The target is the IIB subunit of a PTS ascorbate transporter from the Terrabacteria group, and the binder is a 126-residue nanobody.

Target sequence: MNKLNILFVCGAGLGSSFAAQMSTEDVLNKLGVEAKLDHVDISSAVSMKPDIIITAENFRSQFEKFSLDSSTDIIYLRNIVSKPEIEEKITPVLTAKGVM

Starting nanobody: EVQLVESGGGVVQPGGSLRLSCAASGFTFSLYDMYWYRQAAGIERELIASIQVNGVTLYVKSVKGRFTISRDNSENTMYLQMNSLRAEDTGLYYCAKSVRPAGYFGYGFGGFEYYWGQGTLVTVSS

Structure prediction before any mutation:
């Protein structure tokens, strides 16, 4: 079973972190893609070698200091709760991974 | 009360070695992933290495191959062996632990938070 593993790295407050996950779940449901979603710190996101890392733009400089596994894609969001931004950025990644 | 106390910093020449220690108390050490951060003057703290409860390690590119993170759960202590030190390794080195135990990943509430030590200074100069 090839369920995608998606990890969020987010410094947002309580409601924003929850809203970001819900927004992504809504986009994935619209696209018909099944995935497992979790929130982790930056170190866990890199070491767990997920299919997709979703994070805020302010984490870019920190993530760029690591060599990510070649199978891991990273998505940087300006607005972590924006469904249009999430859909725009995740769709080419999902297509490339063959799940849509 | 959670306490993280770093030691082992000092002044060394380029190419030298130092071993840092982080003595932990106030929590069940063996249940938590642990981290080393460093801060150079005028720069935000950066993660440089981590070690999970299962022993899995992670390093940033700039220290991989030169630094070795380790932990001793019986002594409640994490270590950082730093070899082949360079001038750019100069900075204040911090021990950190996450608020949550290992394996407790995001349940939709808040961001990820750490407890911090006071730091130990490493100066690499000729």
């Amino acid at each position: 079973m090839n369920k995608l593993n998606i990890l969020f790295v987010c410094g947002a407050g309580l409601g924003s972190s929850f809203a970001a996950q819900m927004s992504t779940e809504d986009v994935l449901n619209k696209l018909g893609v099944e995935a497992k979603l979790d929130h982790v710190d930056i170190s866990s996101a890199v070491s767990m070698k997920p299919d997709i890392i979703i994070t805020a733009e302010n984490f870019r400089s920190q993530f760029e200091k690591f060599s990510l596994d070649s199978s891991t894609d990273i998505i940087y969001l300006r607005n972590i709760v924006s469904k249009p931004e999430i859909e725009e950025k995740i769709t080419p990644v999902l297509t490339a991974k063959g799940v849509m | 009360e959670v306490q993280l106390v770093e030691s082992g910093g000092g002044v060394v020449q380029p190419g030298g070695s130092l071993r840092l220690s982080c003595a932990a108390s106030g929590f069940t050490f063996s249940l938590y992933d642990m981290y080393w951060y460093r801060q150079a003057a005028g720069i935000e703290r950066e993660l440089i290495a981590s070690i999970q409860v299962n022993g899995v390690t992670l390093y940033v590119k700039s220290v991989k191959g030169r630094f070795t993170i380790s932990r001793d759960n019986s002594e409640n202590t994490m270590y950082l062996q730093m070899n082949s030190l360079r001038a750019e390794d100069t900075g204040l080195y911090y021990c950190a632990k996450s608020v949550r135990p290992a394996g407790y990943f995001g349940y939709g509430f808040g961001g990820f938070e750490y407890y911090w030590g006071q730091g130990t200074l490493v100066t690499v100069s000729s």

The site on the target comprised the Val9–Gly13 loop, the stretch from Leu37 to Met48, and flanking surfaces around Phe18 and from Phe59 to Ser67. Nanobody numbering is sequential along the chain. All structures and binding outcomes here were computed, and none has been measured.

## Step 1: CDR2 and two glycines

Leu58→Gln + Gly106→Lys + Gly108→Ala altered CDR2 and CDR3 of the starting design, whose placement on the target was too uncertain to assign contacts. The variant ranked lower. It had no reliable pose either, so the cause remained unclear.

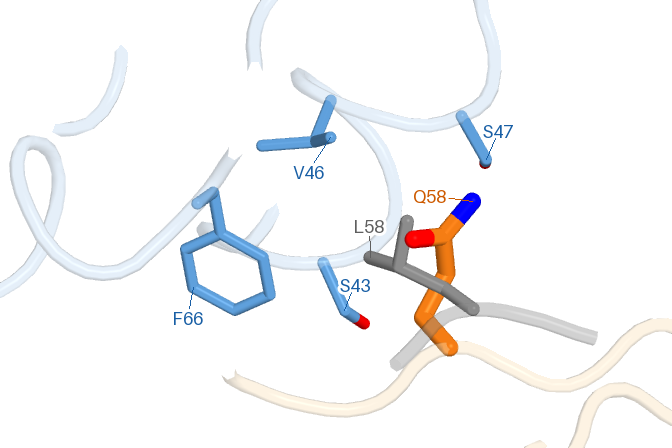
Leu58→Gln, with the old side chain gray, the new one orange, and target Ser43, Val46, Ser47 and Phe66 blue. Each close-up shows one of several predicted models, with close polar atoms joined by dashes; only those that persist from model to model count as bonds in the text.

## Step 2: A hydroxyl at 105

Phe105→Tyr added a hydroxyl to a CDR3 ring. The edit was predicted to be tolerated, with no gain over the start, and was not kept. The pose stayed uncertain.

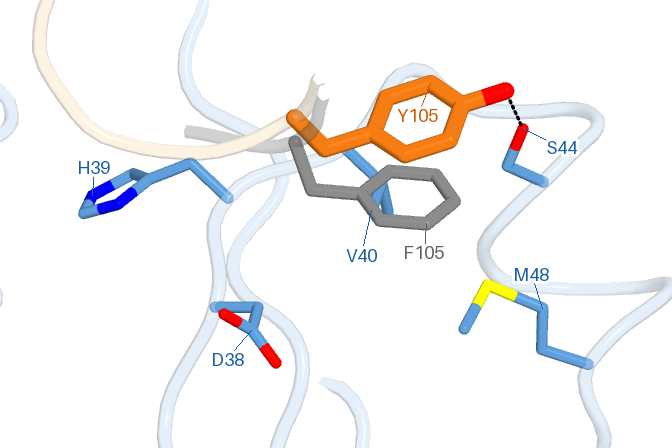
Phe105→Tyr beside target Asp38, Val40 and Met48.

## Step 3: Redistributing CDR3 bulk

Gly106→Tyr + Gly111→Leu + Phe112→Gly added two large side chains and removed another. Predicted affinity fell below that of the start, and there were no dependable contacts to explain why.

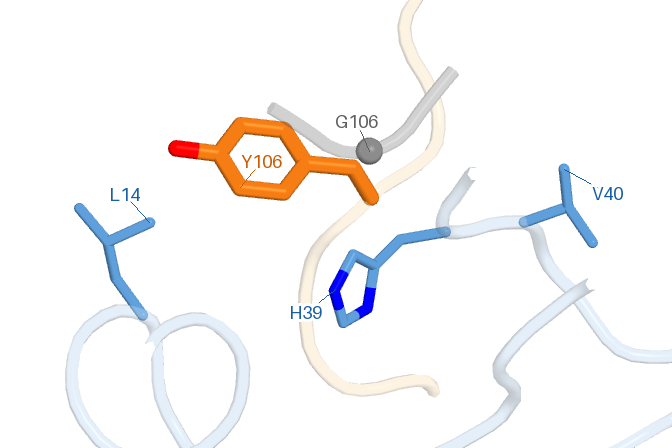
Gly106→Tyr with target Leu14, His39 and Val40.

## Step 4: A charge at 99

Val99→Lys replaced a branched hydrophobic residue in CDR3 with a long, charged one. The predicted effect was neutral, and the start remained the running best. The lysine made no consistent contact with the target, which may be why it mattered little.

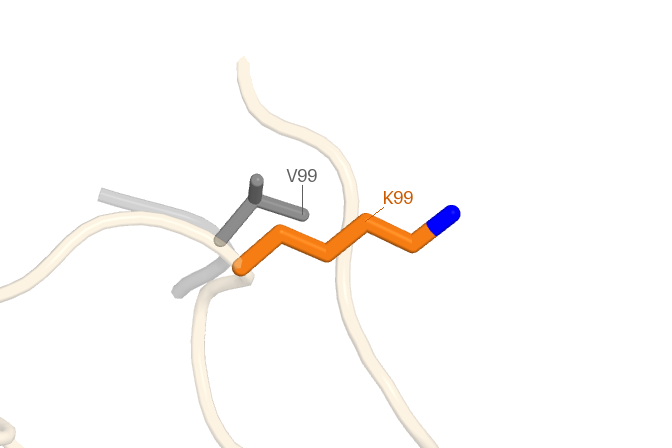
Val99→Lys, with no target residue near enough to draw.

## Step 5: Branching at 111

Gly111→Val put a β-branched residue at a flexible CDR3 position. This variant ranked about level with the start and was set aside. The valine found no lasting partner on the target.

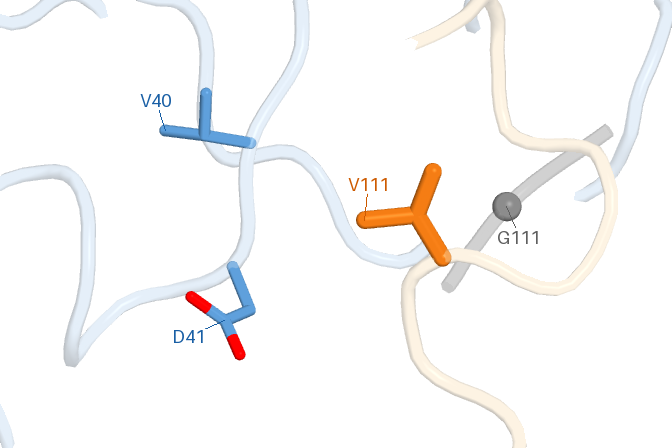
Gly111→Val near target Val40 and Asp41, with the old binder superposed on the new pose.

## Step 6: Larger residues in two loops

Leu58→Phe + Phe105→Tyr + Gly111→Ile enlarged residues in CDR2 and CDR3. The combination was predicted to be damaging and gave no trustworthy pose. Since Tyr105 alone had been tolerated, the cost probably involved one or both of the other edits.

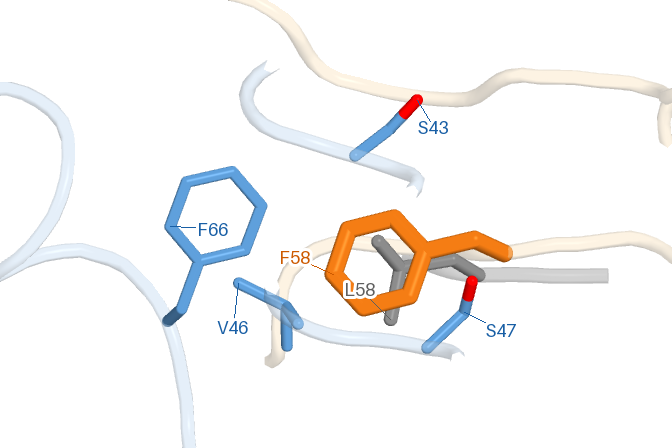
Leu58→Phe with target Ser43, Val46, Ser47 and Phe66.

## Step 7: The amide at 52

Gln52→Leu exchanged a CDR2 amide for a hydrocarbon of similar size. The predicted effect was negative. Lost hydrogen bonding was a plausible reason, though neither this variant nor the start was placed well enough to show it.

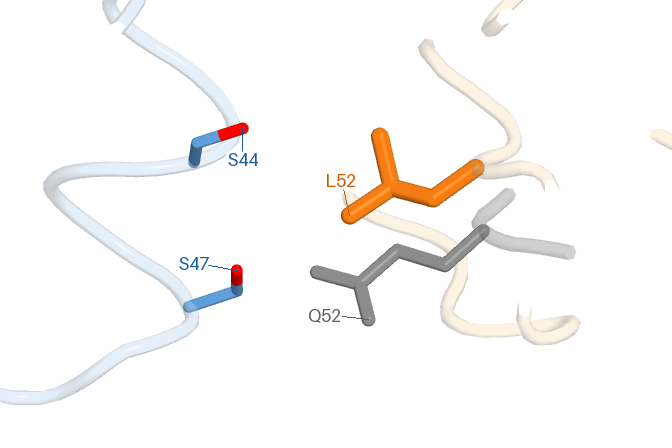
Gln52→Leu beside target Ser44 and Ser47.

## Step 8: Fewer rings in CDR3

Phe105→Leu + Gly106→Ala + Tyr114→Gly removed two aromatic rings and added a methyl group. The design ranked lower than the start. With its pose unresolved, no single edit could be blamed.

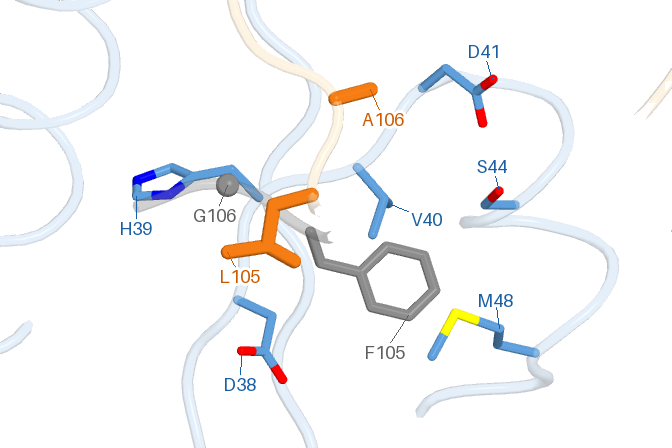
Phe105→Leu + Gly106→Ala near target Asp38, His39, Val40 and Met48.

## Step 9: Three aromatic positions

Tyr59→Pro + Phe105→Trp + Phe112→Ile changed one aromatic residue in CDR2 and two in CDR3. Predicted affinity fell, leaving the start as the running best. Proline may have disturbed the nanobody's backbone, but no clear pose emerged to support an explanation.

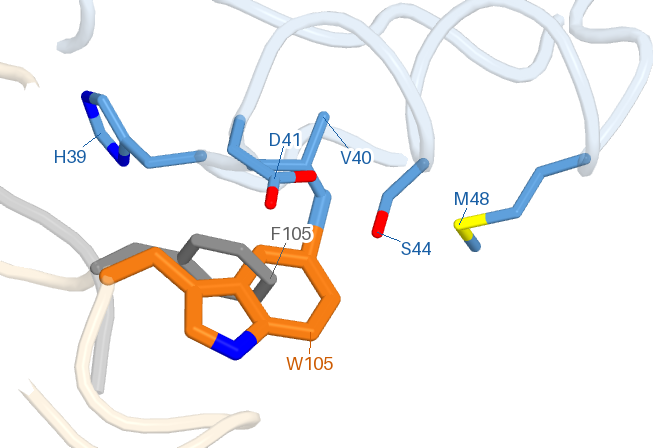
Phe105→Trp near target His39, Val40 and Met48, with the old binder overlaid on the new pose.

## Step 10: The base of CDR3

Ser98→Leu replaced a small polar residue, which had no assignable contacts, with a larger hydrophobic one. Predicted affinity rose sharply, and this variant became the running best.

Leu98 lay against target Asp41, and the nanobody now had a defined pose. Leucine cannot pair with a carboxylate, so that contact alone seemed too modest for the gain. The side chain may also have filled space at the base of CDR3 and helped position the loop.

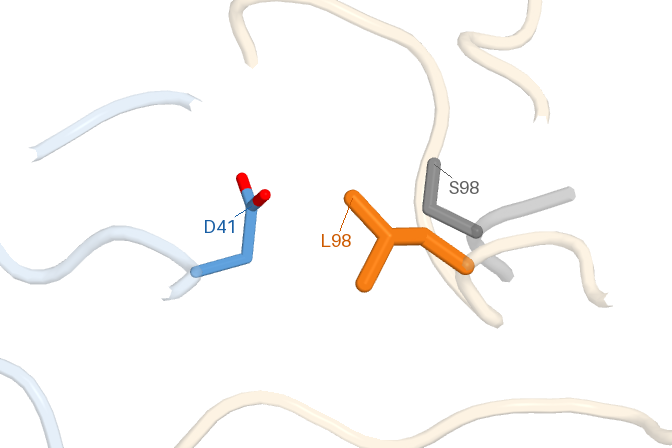
Ser98→Leu next to target Asp41.

## Step 11: Exchanging hydroxyls

Phe105→Tyr + Phe109→Tyr + Tyr114→Phe was made on the Leu98 design. There, Phe105 rested on target Val40 and Met48, while Phe109 grazed target Leu14 and Tyr114 grazed target Asp41. The predicted effect was strongly negative.

The pose became uncertain again, which the light contacts at 109 and 114 did not readily explain. Those residues may have helped shape the loop.

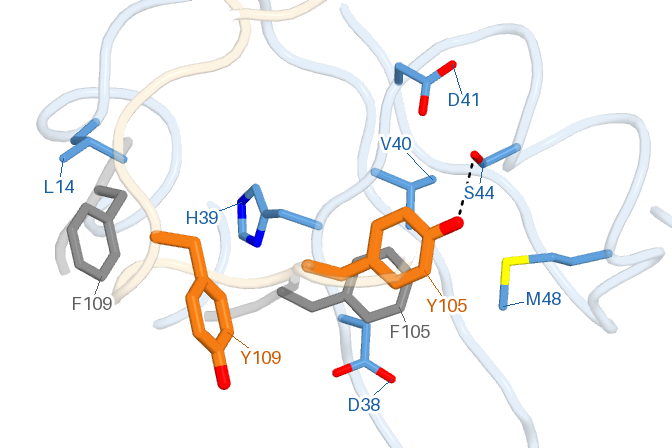
Phe105→Tyr + Phe109→Tyr with target Leu14, Val40 and Met48.

## Step 12: A more polar CDR3

Leu98→Lys + Phe105→Tyr + Tyr107→Ser changed three packing residues. Leu98 had met target Asp41, Phe105 target Val40 and Met48, and Tyr107 target Phe18 and Gln21. The variant ranked far lower than the running best.

No reliable pose remained, although lysine might have been expected to pair with Asp41. Given step 10, losing the leucine was the likeliest cause, but that edit was not isolated here.

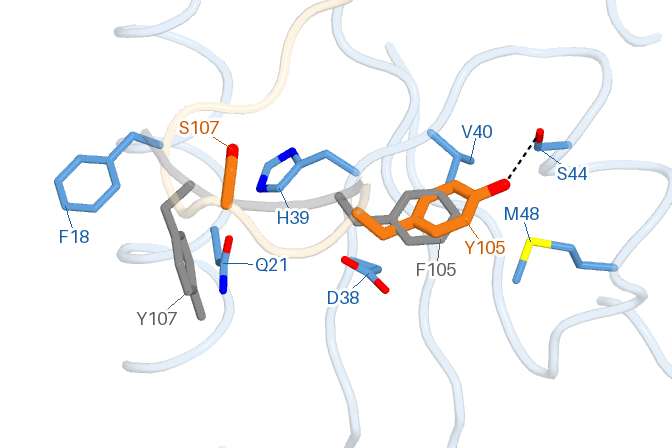
Phe105→Tyr + Tyr107→Ser with target Phe18, Gln21, Val40 and Met48.

## Step 13: An amide at 112

Phe112→Gln replaced a residue nestled among target Val9, Cys10, Gly11, Asp41, Ile42 and Phe59, its main chain hydrogen-bonded to that of Cys10 and Ala12. This single edit was predicted to be severely damaging.

Gln112 retained only the packing against Asp41. Elsewhere, nanobody Leu47 lost target Ile42, and nanobody Glu113 lost target Ala12. A flexible amide probably could not fill this largely nonpolar pocket, and the wider losses suggested that the ring had anchored the surrounding interface.

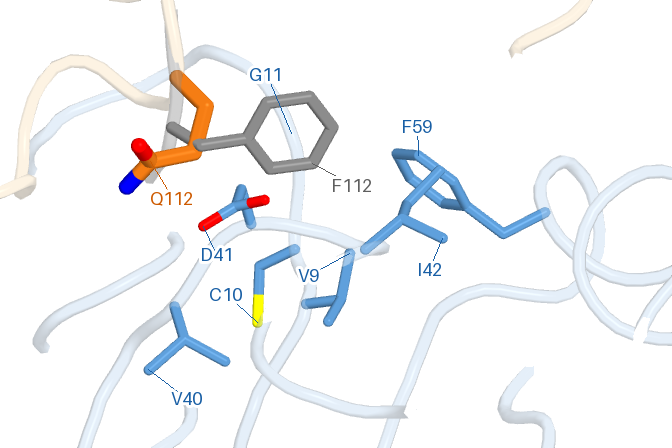
Phe112→Gln among target Val9, Cys10, Gly11, Asp41, Ile42 and Phe59.

## Step 14: Charges in CDR1 and CDR3

Next came Tyr35→Arg + Phe105→Glu + Tyr107→Thr. In CDR1, Tyr35 had hydrogen-bonded to target Asp41 and leaned on it and Ser43. Phe105 had covered target Val40 and Met48, and Tyr107 target Phe18 and Gln21. Predicted affinity fell.

Arg35 formed a salt bridge with target Asp41, contacted Ser43 and hydrogen-bonded to Ser44. However, Glu105 only brushed target Lys36, Thr107 had no stable partner, and nanobody Phe112 lost target Val9 and Cys10 while gaining Val40. Lost packing apparently outweighed the new polar contacts, which also included hydrogen bonds from nanobody Arg100 and Tyr114.

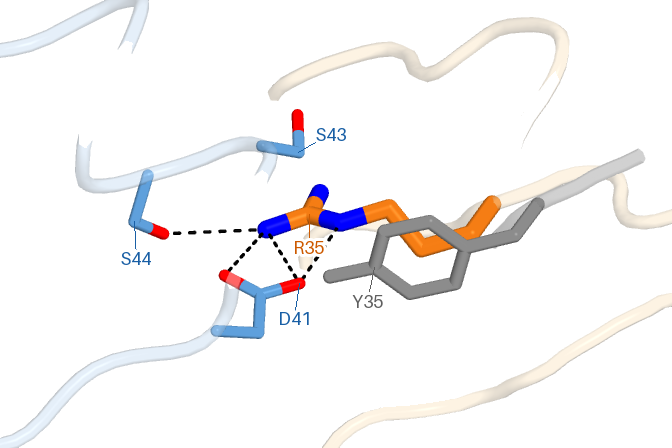
Tyr35→Arg beside target Asp41, Ser43 and Ser44.

## Step 15: A leucine and two tryptophans

Tyr35→Leu + Phe109→Trp + Phe112→Trp altered, respectively, a hydrogen-bond partner of target Asp41, a light contact with target Leu14, and the ring in the pocket. The design ranked far lower, so the Leu98 variant stayed the running best.

Leu35 only skimmed target Asp41 and Ser43, as Trp109 did target Leu14 and Phe18. Trp112 lay against target Val40 and Asp41 without the former backbone bonds, suggesting that indole was too large for the pocket. Losing the Tyr35 hydrogen bond may also have hurt, even though nanobody Tyr114 gained one to Asp41.

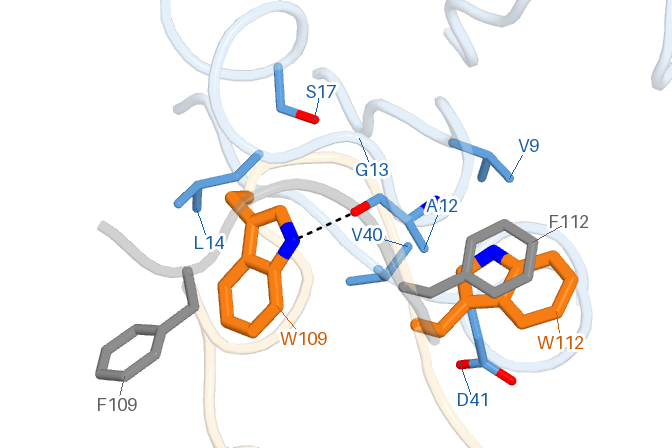
Phe112→Trp + Phe109→Trp with target Val9, Leu14, Val40 and Asp41.

## Step 16: Three neighbours in CDR3

Phe105→Tyr + Gly106→Tyr + Tyr107→Thr rebuilt the middle of the loop. Phe105 had contacted target Val40 and Met48, Gly106 had just reached target His39, and Tyr107 had rested on target Phe18 and Gln21. The set was predicted to be advantageous and became the running best.

Tyr105 kept the old contacts and added target Asp38. Tyr106 packed against target His39 and Val40 and made a main-chain hydrogen bond with His39, while Thr107 lightly touched target Gln21 and Leu37–His39. Closer pairing with this target strand probably helped, but no edit could take sole credit. Each had also appeared in a lower-ranking combination, so context seemed to matter.

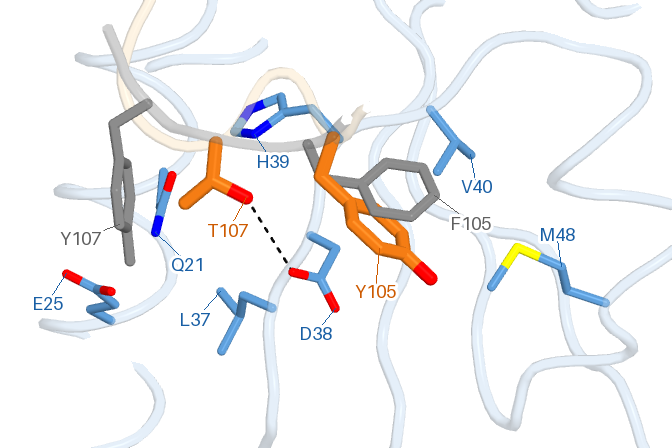
Phe105→Tyr + Tyr107→Thr with target Gln21, Leu37, Asp38, His39, Val40 and Met48.

## What the predictions favored

The best design overall carried Ser98→Leu + Phe105→Tyr + Gly106→Tyr + Tyr107→Thr. It ranked far higher than the start, with a moderately confident predicted interface.

Final nanobody: EVQLVESGGGVVQPGGSLRLSCAASGFTFSLYDMYWYRQAAGIERELIASIQVNGVTLYVKSVKGRFTISRDNSENTMYLQMNSLRAEDTGLYYCAKLVRPAGYYYTGFGGFEYYWGQGTLVTVSS

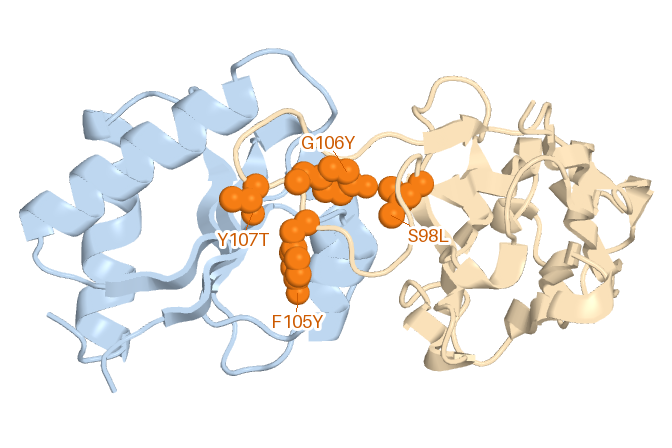
The final complex, with the target pale blue, the nanobody pale orange, and side chains that differ from the start as orange spheres.

The predictions most clearly favored two CDR3 residues, each supported by a single edit: leucine at 98 against target Asp41, and phenylalanine at 112 in the pocket beside the target's Val9–Gly13 loop. As a group, tyrosines at 105 and 106 with threonine at 107 suited the target surface around Asp38–Val40 and Met48.

Around this core, nanobody Tyr35, Ser50 and Gln52 supplied neutral hydrogen-bond partners for target Asp41, Ser43 and Ser47, respectively. Nanobody Leu47, Leu58, Val60 and Lys61 gathered around target Phe66, and nanobody Glu46 formed a salt bridge with target Lys65. Of these, only Gln52 was edited alone, and it was preferred to leucine.

The predictions argued against a small polar residue at 98 and an amide at 112. Less directly, they disfavored combinations that resized the ring at 112, put charges at 35, 98 or 105, or exchanged the hydroxyls at 109 and 114. Even around the target's acidic Asp41, they favored close packing and neutral hydrogen bonds over the positively charged combinations tried.